# A helical minibinder against a Nostocaceae DUF3368 protein

The site on this DUF3368 domain-containing protein from Nostocaceae posed a problem of mixed chemistry. Leucine and isoleucine side chains lay among charged residues and exposed stretches of backbone, so a binder had to cover greasy surface while compensating any polar groups that it cut off from water. All structures and binding effects described here were predicted by computer, and none was measured at the bench.

Target sequence: MQIVLNSSPLIFLSKLNYLHQLLESPDDFYIPQSVADEIKAKSDPSSQTVQALINSGNLQVRASKLITIVNSLNHRLGKGESEAIALAIELNTDYVLLDDSTARREARRLGLNIKGTLAVIKKLSKDGKISIESLDELYQQLIQIEFRVKRSLFDQIFSEH

Starting binder, 81 residues: RTLKEVVYDLLHNADETFLHAHKIGRYSQVILETAEKGSSKKAKKRILELAENIKEARKELIKYAKKLGETIEELKEVVKQ

The binder met the target with its first helix. At one end, binder residues Y8, L11, H12 and D15 gathered around target L66 to I69, where a loop ran into a helix. In the middle, binder F18, L19 and H22 covered target L66, I69 and I89. Farther along, binder K23, R26 and Y27 faced the target stretch from R109 to N113. Each mutant was built from, and compared with, the best design at that point, called the template.

## The start of the target helix at I67

The first mutant combined D15L and R26Y, and it was predicted to bind worse than the starting design. In the template, binder D15 had hydrogen-bonded to the backbone of target I67 and T68 and to the T68 hydroxyl, while binder R26 had bonded to target N113 and the backbone of G111. The mutant could not be placed reliably on the target. Leucine has no polar group to take over the aspartate's bonds, and tyrosine is a poor mimic of arginine, so either mutation could have been responsible.

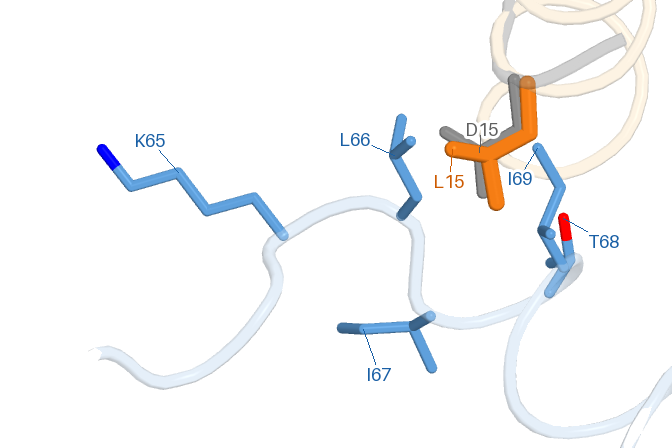
D15L, with the mutant laid onto the template's pose, showing the old side chain in gray, the new one in orange and target K65 to I69 in blue. In every panel, a dashed line is a polar contact in that particular model; the discussion ignores those that don't recur across predictions.

D15K, made alone, was also expected to be a weaker binder. No dependable pose emerged, but the aspartate's contacts suggested a reason. The first turn of a helix exposes backbone NH groups and carries a partial positive charge, which suits a carboxylate. Lysine offered that turn of the target another hydrogen-bond donor and a charge of the same sign.

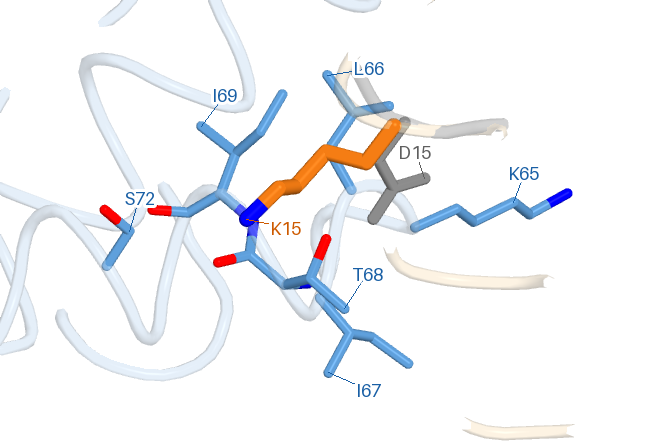
D15K overlaid on the template's pose, beside target K65 to I69 and S72.

The pair D15E and Y27F was predicted to boost binding, and this mutant became the template. Binder E15 kept the aspartate's hydrogen bonds, reached the backbone of target I69 as well, and packed against T68. Its extra methylene presumably let the carboxylate cap the target helix more fully. At binder position 27, the tyrosine's bond to the backbone of target R109 gave way to a phenylalanine resting on G111, and binder L19 gained contact with target I89 and L110. Because the mutations arrived together, the gain could not be assigned to either one.

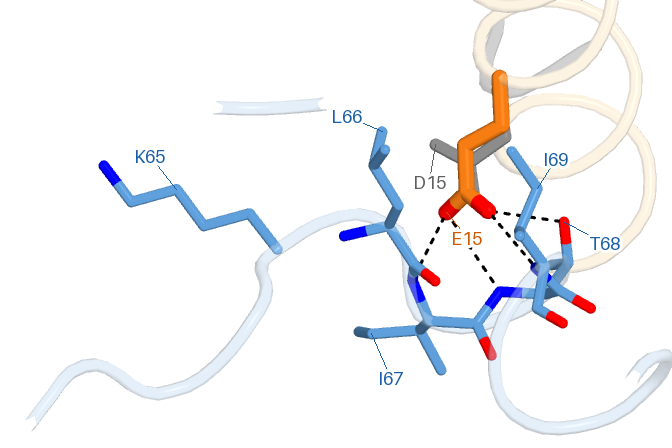
D15E beside target K65, L66, I67, T68 and I69.

With E15I and H22W, the design was predicted to bind far worse, and it no longer had a well-defined position on the target. Isoleucine removed the carboxylate that had bonded to the backbone of target I67 to I69. Tryptophan put a much larger ring where binder H22 had leaned on target I89. Lost hydrogen bonds and crowding were both plausible causes, and this mutant did not separate them.

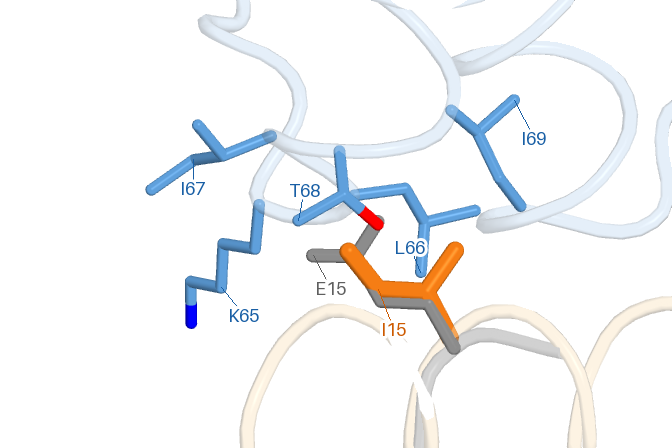
E15I superimposed on the template's pose, with target K65 to I69.

## The flanks at target T68 and G111

H12N was predicted to be tolerated, with essentially no change in binding, and the template kept its histidine. Binder H12 had packed against target T68 and hydrogen-bonded to it, and asparagine did both as well. The imidazole ring therefore seemed dispensable when a small amide could serve the same threonine.

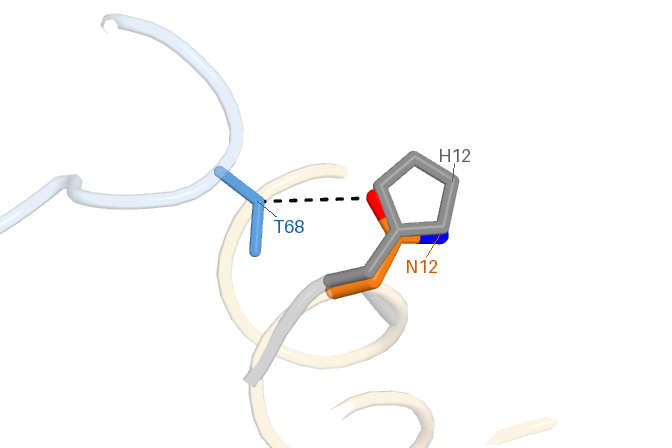
H12N next to target T68.

When H12N was combined with R26T, the result was expected to be a much weaker binder, and no convincing complex was obtained. Since H12N alone had made little difference, suspicion fell on R26T. In the starting design, binder R26 had lain across target G111 and bonded to its backbone and to N113. Threonine was probably too short to reach that part of the target, and its beta branch is also less favorable in a helix.

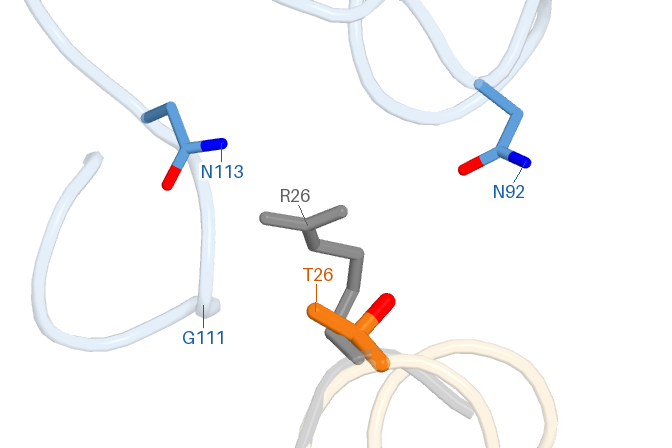
R26T laid onto the template's pose, near target N92, G111 and N113.

E15L on its own was predicted to be severely damaging. The mutant had no reliable pose, whereas binder E15 had both packed on target L66, T68 and I69 and bonded to the first turn of that helix. Leucine is roughly the size of glutamate and might have supplied some of the packing, but its side chain could accept no hydrogen bonds. The likely lesson was that this position needed its carboxylate, however greasy the neighboring target side chains looked.

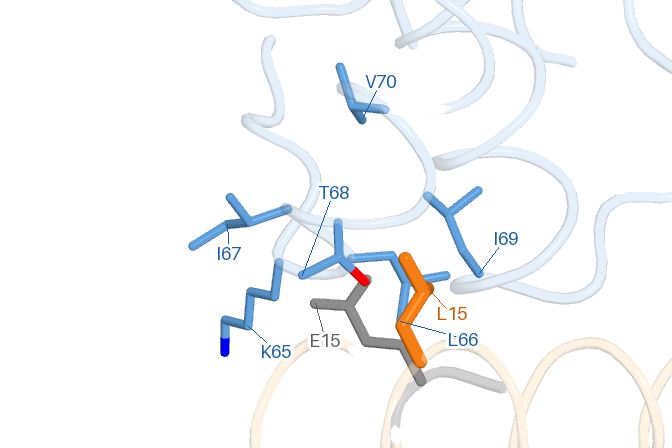
E15L overlaid on the template's pose, with target K65 to V70.

## The surface from target I89 to G111

H22L was predicted to diminish binding. In the template, binder H22 simply packed on target I89, a job that leucine might seem fit for, yet the mutant's placement was uncertain. That contact alone did not explain the loss. The flat shape or the polarity of histidine may have mattered at a spot where target I89 bordered the polar N92.

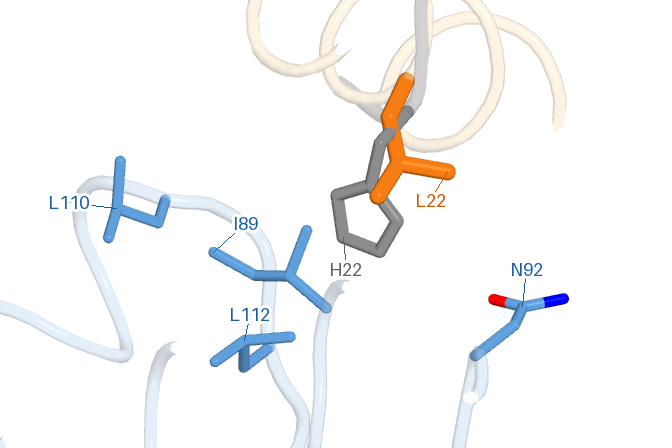
H22L among target I89, N92, L110 and L112.

K23M was predicted to be advantageous and was carried forward. Both lysine and methionine packed on target L110, but methionine offered a similarly long, flexible chain without a charge, probably a better partner for a leucine. It may also have relieved repulsion, since binder K23 had sat close to target R109 in the starting design. Next door, binder H22 gained a hydrogen bond to target N92.

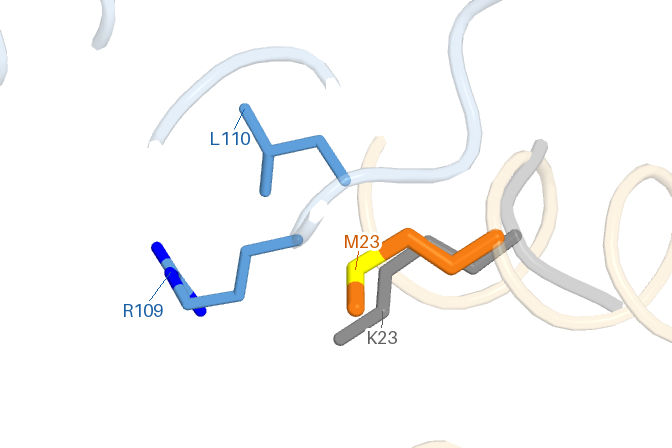
K23M beside target R109 and L110.

The V30Q mutant was predicted to bind far better, and it took over as the template. Binder V30 had made no consistent contact with the target, whereas the longer glutamine hydrogen-bonded to the backbone of target G111. Glycine leaves its backbone unusually accessible, and the amide apparently used that opening to extend the interface by another turn of the binder helix. Binder E16 also came to rest on target I69, so better seating of the whole helix may have contributed.

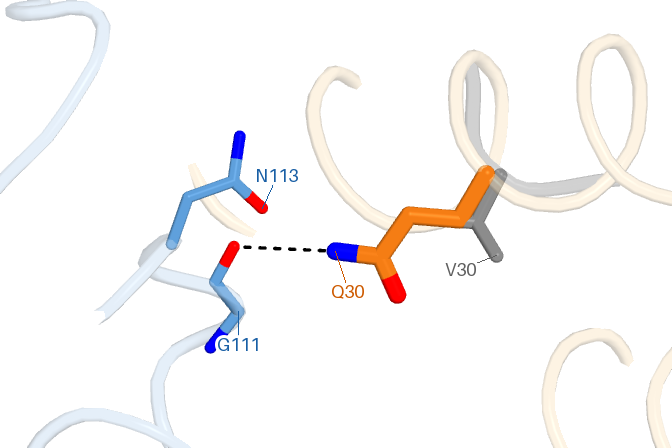
V30Q with target G111 and N113.

## The hydrophobic center at target L66 and I89, and its borders

Together, F18Y and H22F were predicted to diminish binding sharply. In the template, binder F18 had bridged target L66 and I89, while binder H22 had touched I89 and bonded to N92. The mutant adopted a different pose, with its Y18 on target T68 and I69 and its F22 on target L66 and I69, so both rings had left I89. The added hydroxyl may have been awkward to bury, and phenylalanine could not keep the bond to N92, but their separate effects were unknown.

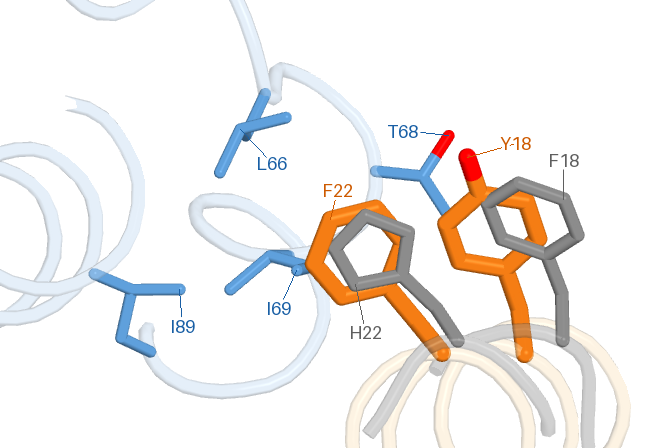
H22F and F18Y, with the old binder laid onto the new pose, near target L66, T68, I69 and I89.

A mutant carrying H12Q and E15I was expected to be a far weaker binder. It found no trustworthy position on the target. Glutamine could in principle have kept the bond between binder H12 and target T68, as asparagine had, although it was never tested alone. Isoleucine could not replace the bonds from binder E15 to the target backbone, and by analogy with E15L it was the likelier cause.

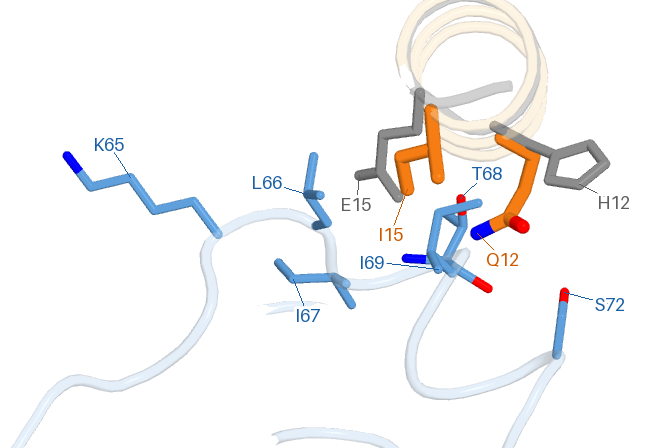
E15I and H12Q superimposed on the template's pose, with target K65 to I69 and S72.

The single mutation F18S was predicted to be highly damaging. Where the phenylalanine had covered target L66 and I89, serine made no lasting contact. Binder H22 also lost its bond to target N92, and a new contact between binder R26 and target L112 evidently did not compensate. The simplest reading was that a small polar side chain left the hydrophobic center of the site unfilled.

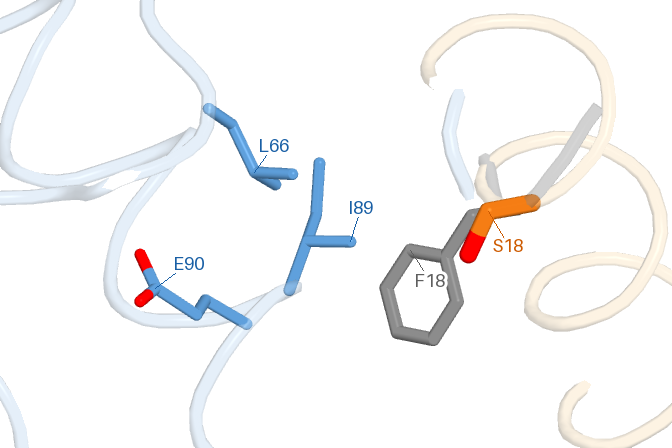
F18S facing target L66, I89 and E90.

E15W with Q30L gave a design predicted to bind much worse, with no clear pose. Both mutations removed groups that had bonded to target backbone, the carboxylate at I67 to I69 and the amide at G111. Neither a bulky indole nor a leucine could reproduce that chemistry, so the binder may have lost its hold on both sides of the site.

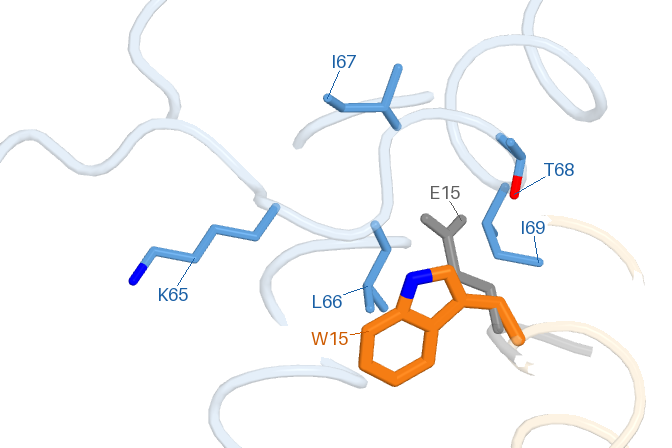
E15W beside target K65 to I69.

Pairing H22F with M23W was predicted to diminish binding greatly, and the complex could not be modelled with confidence. Binder H22 had engaged target I89 and N92, and binder M23 had lain against target L110. Phenylalanine gave up the histidine's hydrogen bond, while tryptophan may have been too large and rigid for the methionine's place. Either or both could have accounted for the loss.

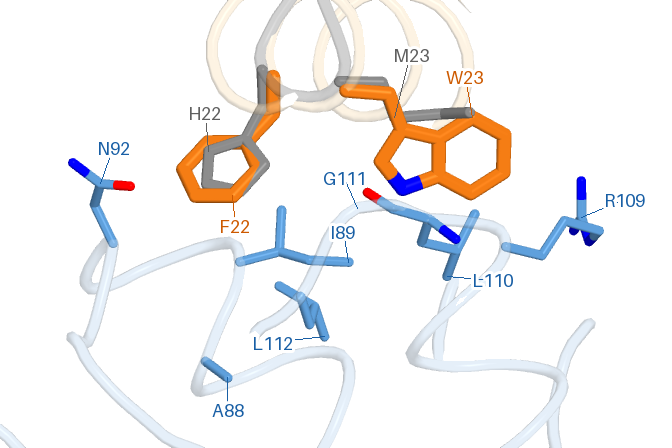
H22F and M23W laid onto the template's pose, near target I89, N92 and R109 to L112.

## The interface as a whole

The best design carried D15E, K23M, Y27F and V30Q. It was predicted to bind far better than the starting design, and its interface was modelled with confidence.

Final binder: RTLKEVVYDLLHNAEETFLHAHMIGRFSQQILETAEKGSSKKAKKRILELAENIKEARKELIKYAKKLGETIEELKEVVKQ

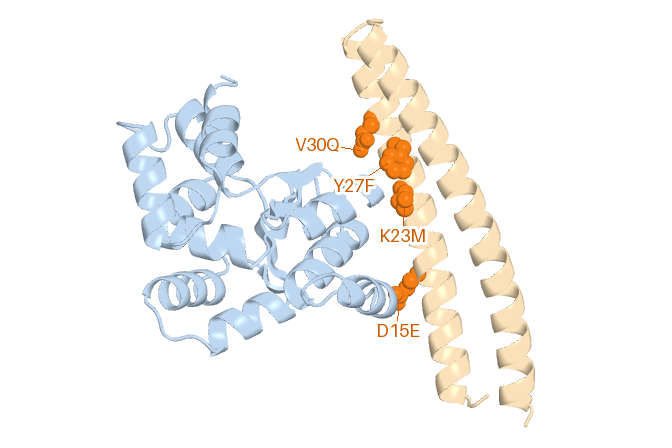
The final complex, with the target in pale blue, the binder in pale orange and the side chains that differ from the start as orange spheres.

The predictions favored a helix with a hydrophobic middle and polar side chains that reached target backbone on either side. On one side, binder position 15 called for a carboxylate against target I67 to I69, glutamate in the best design, and every mutant with a hydrophobic or positive residue there was predicted to bind worse. Binder Y8 and H12 added contacts with target T68, and asparagine was tolerated at position 12. On the other side, the predictions favored long polar residues. Binder Q30 bonded to the backbone of target G111, and binder R26, which in the final model bonded to the backbone of target T93, joined F27 in covering that glycine.

In the middle, the predictions favored phenylalanine at binder position 18 over target L66 and I89, and methionine at 23 against target L110, with binder L19 packed among target I69, I89 and L110. Histidine at binder position 22 could both touch target I89 and bond to N92, and no mutant that replaced it matched its template. The changes to avoid, by these predictions, were shortening the side chains at 18 or 26 and trading the polar groups at 15 or 22 for hydrophobic bulk.